# Substitutions in a minibinder against an Imm8 family immunity protein

The target was an Imm8 family immunity protein from Hyphomicrobiales, possibly a single domain of it. Its site was formed mainly by strands and neighbouring loops, with many acidic side chains interspersed among nonpolar and aromatic ones.

Target sequence: MIAEVKSIDLIDHENWAYWPDDVEDFCVAAEAMIGPLGEDGAEIFSFEVCTPKWFSKNRLGLAAFARNIVFVSEYDEQAVKNLVYEIARKADGNSWNEVANKLSRYLRWEFEDYQAPDPSSV

Starting minibinder, 94 residues: GKEELRKKLEKYLPDEKKLENLLDFIDKYKEENGVTEETLFKEYEFYRKLVKAAVFKYAREKGDLSKENAEKIVRVLREAAKANRYPLREKYEQ

Computed backbone of the complex, before any changes:
């Protein structure tokens, strides 16, 4: 089973035509819709796109984990999308749950804490 | 639930009548576009874009909701929609 990226969108803005006041100092929230290749439907994988300058100023403190963050040197839609495509291309498995768990190493999977009534074999 | 969602939305549209008008507008817009429970799970991108479009359409047509507050309302509705997908996973295939 192979992952396919269906869409990558900004959460809090209408579309990627948004432009930050400072291309080297921003943080925006994004979602990727990713599902099995050749099938309809997808699940939600969330992340933030931040510059190191913004993260240093607003999140780092003394120490911080950078969970589900894509770091960029400046605002660049295609660079973000290409990185997500690369991660998805490498996330193969015998089931969707296996693929989704691989994706969750980088992106926040909406079902990462889900427990089915009869636990999945994958 | 619905009551908790209304409380979150009241922050950005505190008038109870106007909030009810917004929610009715969104429900009608969803109905007119064939949105069902299955849409929320299997066609989430369509659902999300439709709800966003409904909120911005309401804001433009009624004039009682600023663009800035419309964006915040879309975020609240989007998070609620994502949470509502959690129990639907058992009902629909992965």

All structures and binding effects described here were computed, not measured.

In the starting model, the binder engaged mostly through helices 4 and 5. Helix 4 lay against the target's S7, D9, M33 and I44, while helix 5 ran from target D12, past E31, to the loop carrying E110, F111 and Y114. Each variant was built on the incumbent, meaning the best design so far, and compared with it.

## 1. Positions 71 and 87

The first variant combined E to G at position 71 with P to E at position 87, and predicted binding improved over the start. Both positions lay in helix 5. Residue 71 only grazed target D12 before and after, and residue 87 had no consistent partner in either form.

Elsewhere, binder F56 settled against target H13 and binder E93 approached the like-charged target E43. Hydrogen bonds were lost from binder Y86 to the backbone of target Y114 and from binder R89 to target N97. These contacts did not clearly explain the gain. Removing a helical proline may have helped, but neither substitution was tested alone. Both were carried forward.

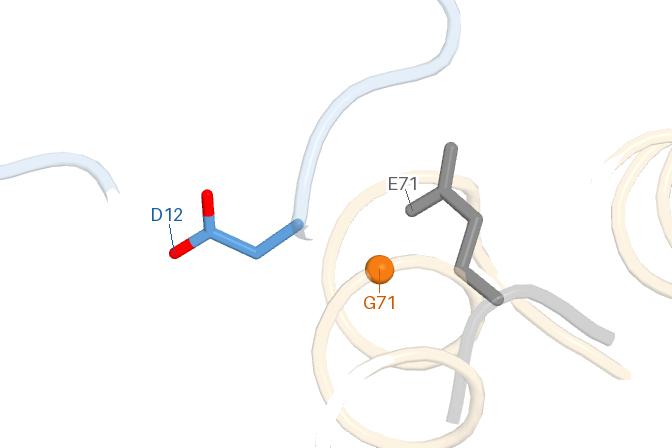
E to G at position 71 beside target D12, with the old side chain in gray, the new residue in orange and the target in blue. Only one of the repeated predictions is pictured each time, with dashes for its possible hydrogen bonds; the text follows the consensus of the predictions, so the two can differ.

## 2. Position 48

The model indicated that R to L at position 48 greatly weakened the interface. From helix 4, the arginine had rested against target D9 and formed salt bridges with D9 and E31. With leucine, the binder could not be placed reliably, so there were no new contacts to interpret. The likely cost was leaving those carboxylates without a positive partner, and R48 stayed.

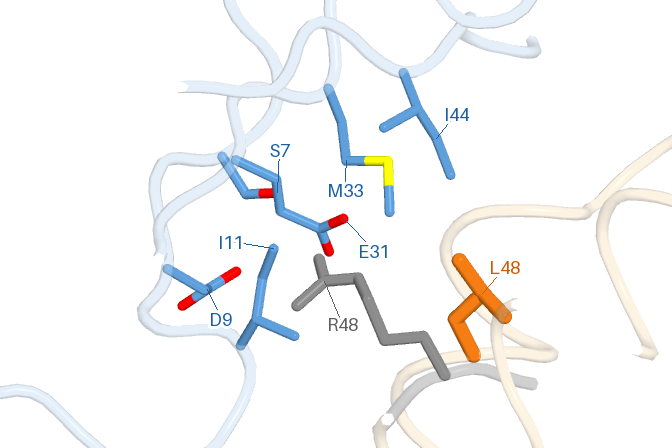
R to L at position 48, with target S7, D9, I11, E31, M33 and I44.

## 3. Positions 71 and 86

Together, G to E at position 71 and Y to W at position 86 were predicted to reduce affinity. The restored glutamate lay against target D12 and hydrogen-bonded to H13, while binder F56 lost its contact with that histidine.

Further along helix 5, Y86 had contacted target Y114 and hydrogen-bonded to the backbone of D113 and Q115. Tryptophan lay against F111, D113 and Y114 but made neither bond. Losing the tyrosine hydroxyl may have mattered, although the two substitutions could not be separated. Neither was kept.

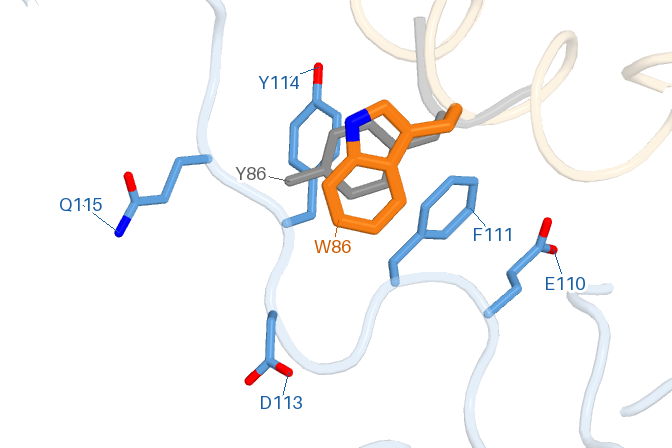
Y to W at position 86, with target E110, F111, D113, Y114 and Q115.

## 4. Position 85

With R to Y at position 85, predicted binding deteriorated. This helix 5 arginine had leaned on target I44 and paired with E110, whereas tyrosine only brushed G41 and A42. The binder shifted: its R48 left target D9 for M33 and I44, and its E45 lost a hydrogen bond to target S7. A neutral ring apparently could not replace the ion pair, and the incumbent stood.

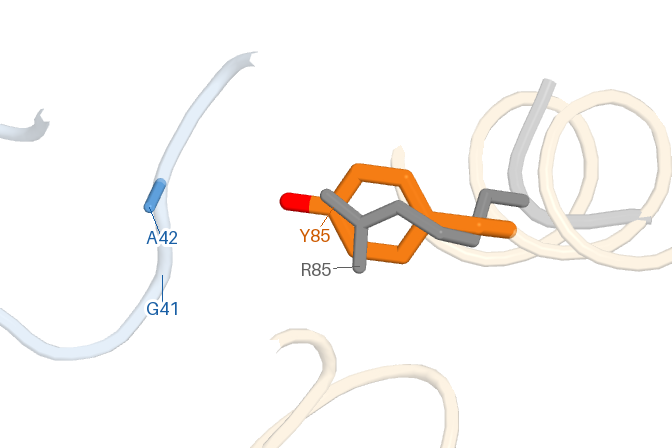
R to Y at position 85 near target G41 and A42, with the old binder superposed on the new pose.

## 5. Position 85

In the model, R to V at position 85 weakened the interface. Valine, short and uncharged, kept no stable contact where arginine had reached target I44 and E110. The binder moved again, and although its K82 picked up target E110, its R48 lost the salt bridge to target D9. This suggested that R85 helped to hold the whole binder in register, and the arginine was retained.

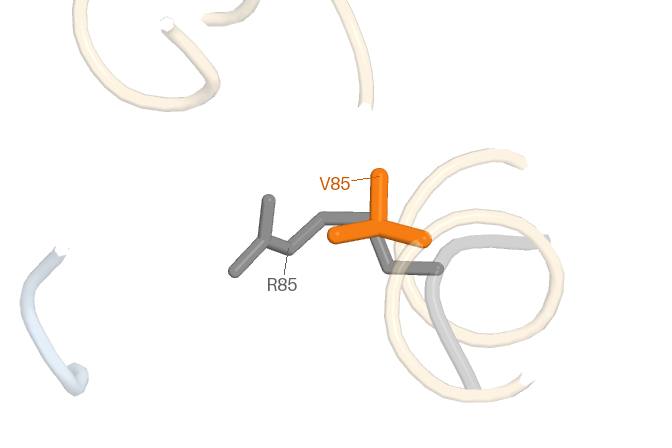
R to V at position 85, with the old binder overlaid on the new pose and no target residue near enough to draw.

## 6. Position 89

Compared with the incumbent, R to Y at position 89 was predicted to lower affinity. Late in helix 5, the arginine had lain against target F111 and Y114. Tyrosine might seem a natural partner for those rings, but it made no lasting contact, and the binder slid so that its R48 lost target D9. The rigid ring perhaps fitted less well than a flexible chain. It was not adopted.

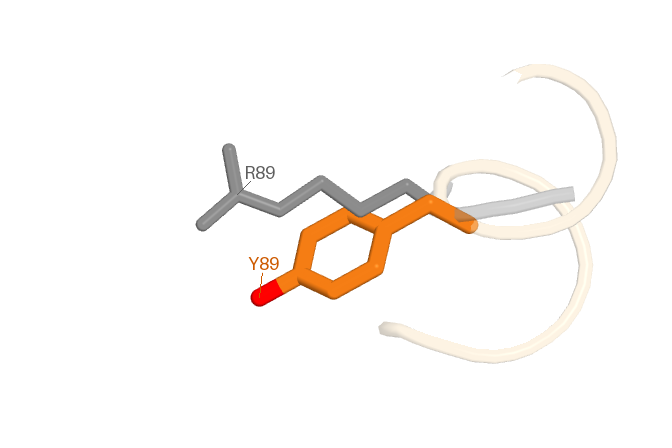
R to Y at position 89, with the old binder superposed on the new pose and no target residue within drawing range.

## 7. Position 89

For R to L at position 89, computed binding fell below that of the incumbent. Leucine kept the contact with target F111 but lost Y114, and the pose shifted, taking binder R48 from target D9 towards M33 and I44. Since tyrosine had also fared worse, nonpolar surface alone seemed insufficient. Arginine's reach and charge may suit aromatic rings in acidic surroundings, and R89 remained.

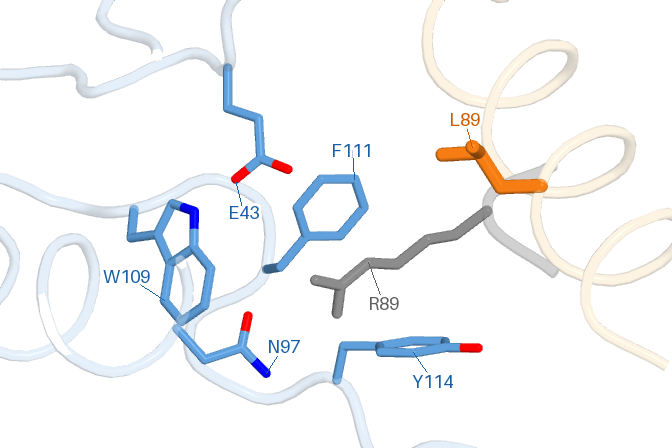
R to L at position 89, with target E43, N97, W109, F111 and Y114.

## 8. Position 85

The model had R to Q at position 85 weakening the interface. Glutamine is polar and fairly long, yet it held neither target I44 nor E110. In the altered pose, binder Y44 came away from target M33 and I44. Aromatic, aliphatic and polar replacements had now all displaced the binder, which pointed to a need for a long cation opposite E110. The incumbent was unchanged.

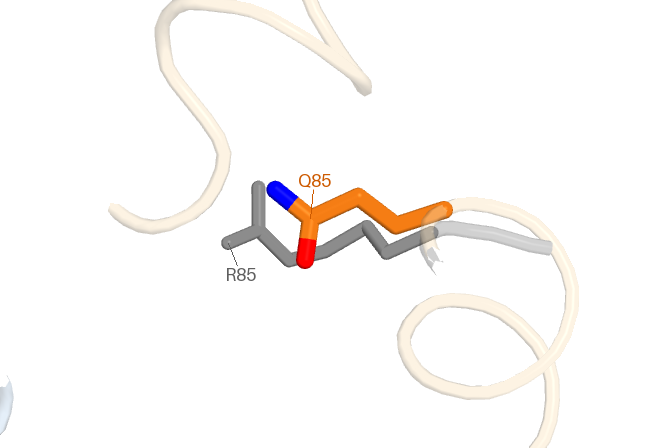
R to Q at position 85, with the old binder laid over the new pose and no target residue close enough to show.

## 9. Position 79

E to Y at position 79 was predicted to reduce affinity sharply. The helix 5 glutamate had formed a salt bridge with target R108, and the tyrosine variant gave no trustworthy pose. Loss of the charge or the added bulk could have contributed, but the cause remained open. E79 was kept.

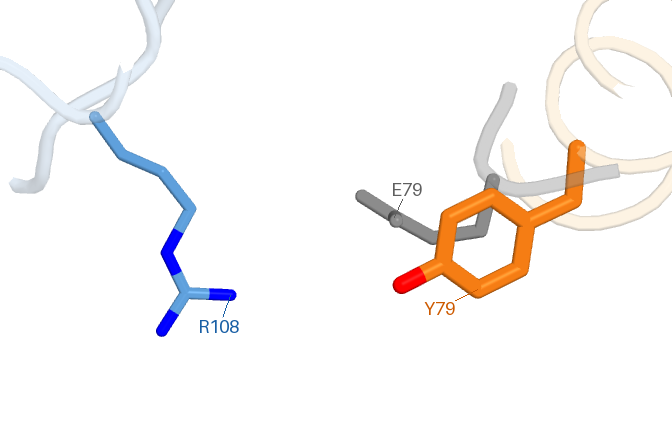
E to Y at position 79, with target R108.

## 10. Position 82

With K to L at position 82, predicted binding improved greatly. From helix 5, the lysine had paired with target E31, hydrogen-bonded to S46 and rested on I44, but it also sat near the positive charge of target R108. Leucine kept only the I44 contact. Around it, binder Y44 and R48 closed onto target E31, and binder E45 onto target M33.

Leucine probably suited the nonpolar I44 surface while removing both the repulsion and the cost of partly burying a charge. This variant became the incumbent.

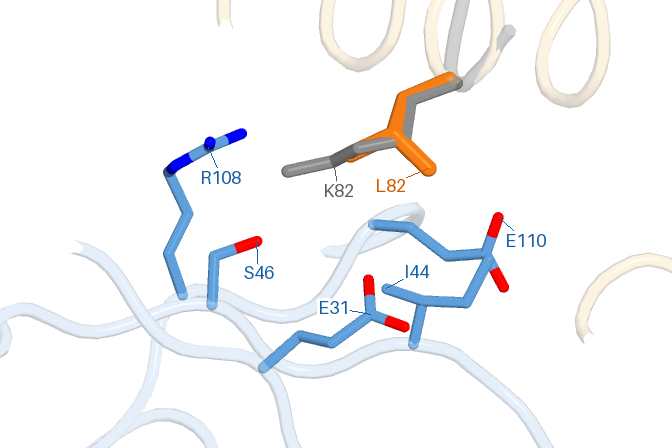
K to L at position 82, with target E31, I44, S46, R108 and E110.

## 11. Position 78

According to the model, R to L at position 78 strengthened the interface. One helical turn from position 82, this arginine had likewise paired with target E31 and bonded to S46 while lying near R108. It also touched target I11, the only contact that leucine retained.

Binder R48 gained a hydrogen bond to target S7 and contact with M33, although salt bridges were lost from binder R75 to target D12 and from binder E79 to target R108. Nonpolar packing again seemed preferable to a cation beside R108, and L78 was carried forward.

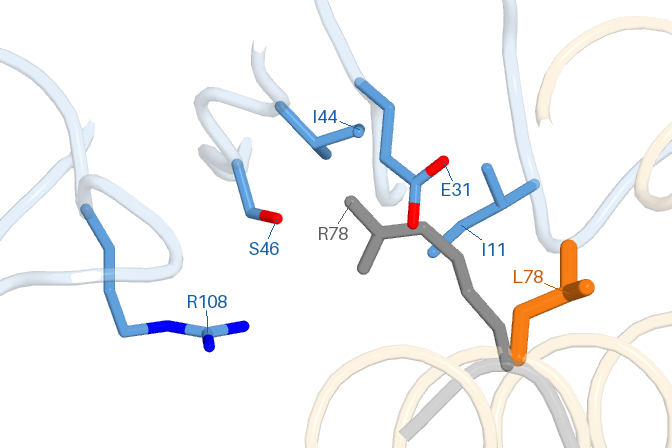
R to L at position 78, with target I11, E31, I44, S46 and R108.

## 12. Position 48

R to K at position 48 was predicted to leave affinity about the same. Lysine preserved the salt bridges to target D9 and E31 but gave up the hydrogen bond to S7 and the packing against E31 and M33. Set beside the leucine result, this implied that positive charge mattered more here than the guanidinium group itself. With no clear gain, the incumbent kept R48.

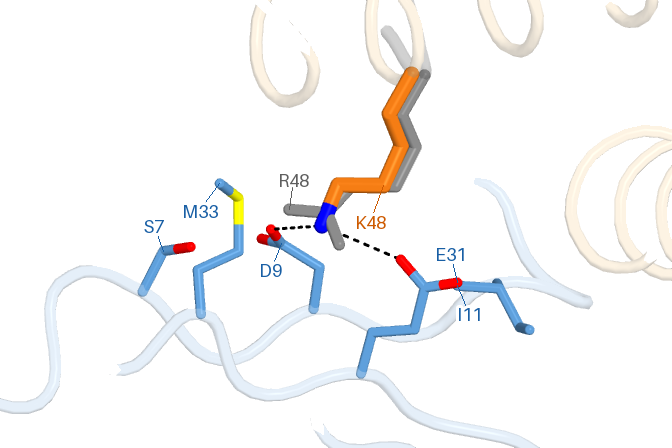
R to K at position 48, with target S7, D9, I11, E31 and M33.

## 13. Position 41

For F to P at position 41, computed binding deteriorated severely. The phenylalanine had reached from helix 3 to target F111, whereas proline found no stable partner. Nearby, binder Y44 lost target E31 and M33, and binder E45 gained contacts with target G41 and A42. Proline removes the aromatic ring and tends to distort helices, so either effect could have been responsible. The variant was dropped.

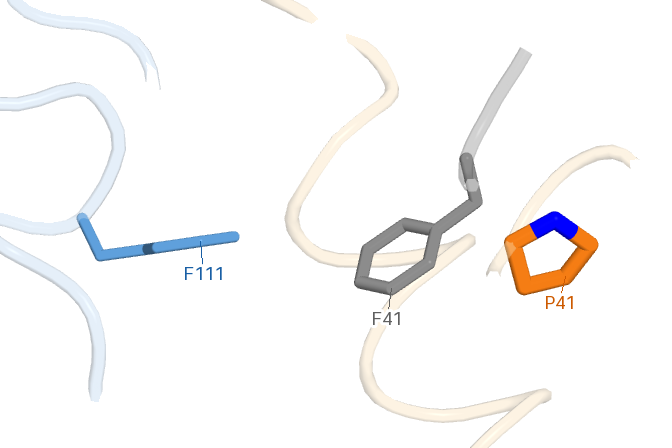
F to P at position 41, with target F111.

## 14. Positions 44 and 89

The model indicated that Y to R at position 44, together with R to I at position 89, greatly weakened the interface. In helix 4, Y44 had hydrogen-bonded to target E31 and covered E31, M33 and I44. Arginine exchanged all of this for a salt bridge to target E110. At position 89, isoleucine still touched target F111 and Y114 but lost the salt bridge that R89 made to target E43 in this incumbent.

Binder F41 also left target F111, and binder R48 lost its bond to target S7 and its packing against D9. The damage could not be assigned to either substitution alone, and neither was kept.

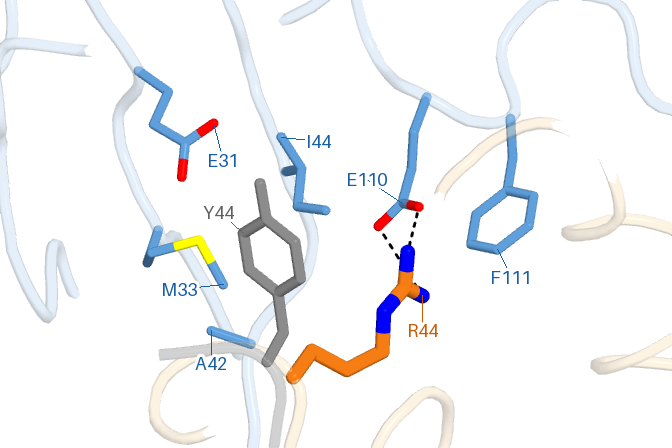
Y to R at position 44, with target E31, M33, A42, I44, E110 and F111.

## 15. Position 90

E to H at position 90 was predicted to roughly preserve affinity. Near the end of helix 5, the glutamate had hydrogen-bonded to target Y114 and rested against P117. Histidine also met P117 and bonded to Y114 through its own backbone. The negative charge therefore seemed dispensable, but the incumbent retained E90.

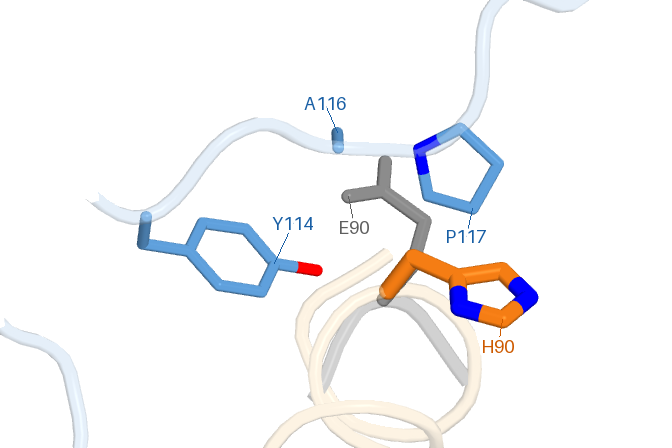
E to H at position 90, with target Y114, A116 and P117.

## 16. Position 79

With E to L at position 79, predicted binding fell steeply, and the variant was set aside. In this incumbent the glutamate only grazed target R108, and leucine made no consistent contact. Binder R75 regained its salt bridge to target D12 but lost its packing against target E48, while binder R89 lost its pairing with target E43.

The direct contacts did not explain so large a loss. As tyrosine had also fared badly, E79 may have mattered through overall charge balance or the binder's own structure.

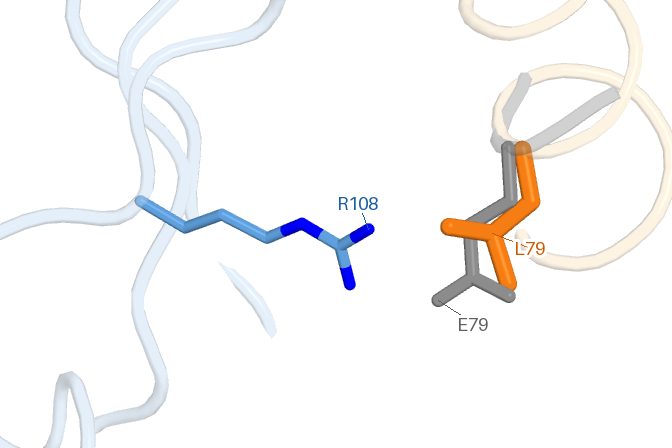
E to L at position 79, with target R108.

## The best design and what the target favored

The best design was variant 11, whose predicted binding was far better than that of the start and whose interface was modelled with confidence. It carried E to G at position 71, R to L at position 78, K to L at position 82 and P to E at position 87.

Final sequence: GKEELRKKLEKYLPDEKKLENLLDFIDKYKEENGVTEETLFKEYEFYRKLVKAAVFKYAREKGDLSKENAGKIVRVLLEAALANRYELREKYEQ

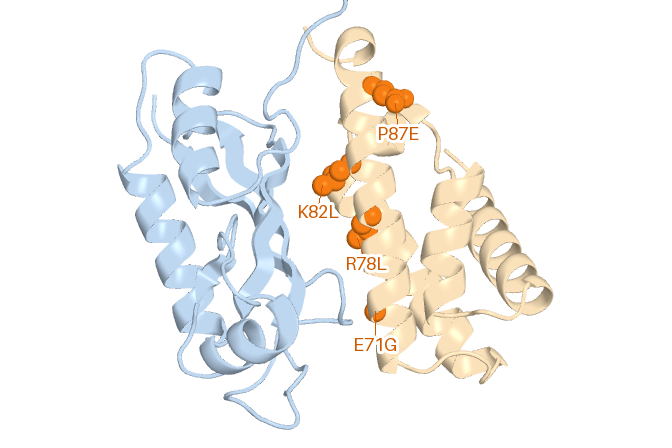
The whole final complex, with the target in pale blue, the binder in pale orange and side chains differing from the start as orange spheres.

The predictions favored leucine at binder positions 78 and 82, against target I11 and I44, over cations that formed salt bridges but sat close to target R108. Positive charge was preferred elsewhere: arginine or lysine at position 48 for target D9 and E31, arginine at 85 for target E110, and arginine at 89 beside target F111, Y114 and E43.

The best models also kept binder F41 on target F111, binder Y44 across target E31, M33 and I44, and binder Y86 against the loop around target Y114. The evidence for both tyrosines came only from paired substitutions, as did that for binder G71 and E87. Position 90 accepted either glutamate or histidine. The predictions argued against proline at position 41, neutral side chains at 48, 85 and 89, and hydrophobic replacements for the glutamate at 79, however slight its contact with the target appeared.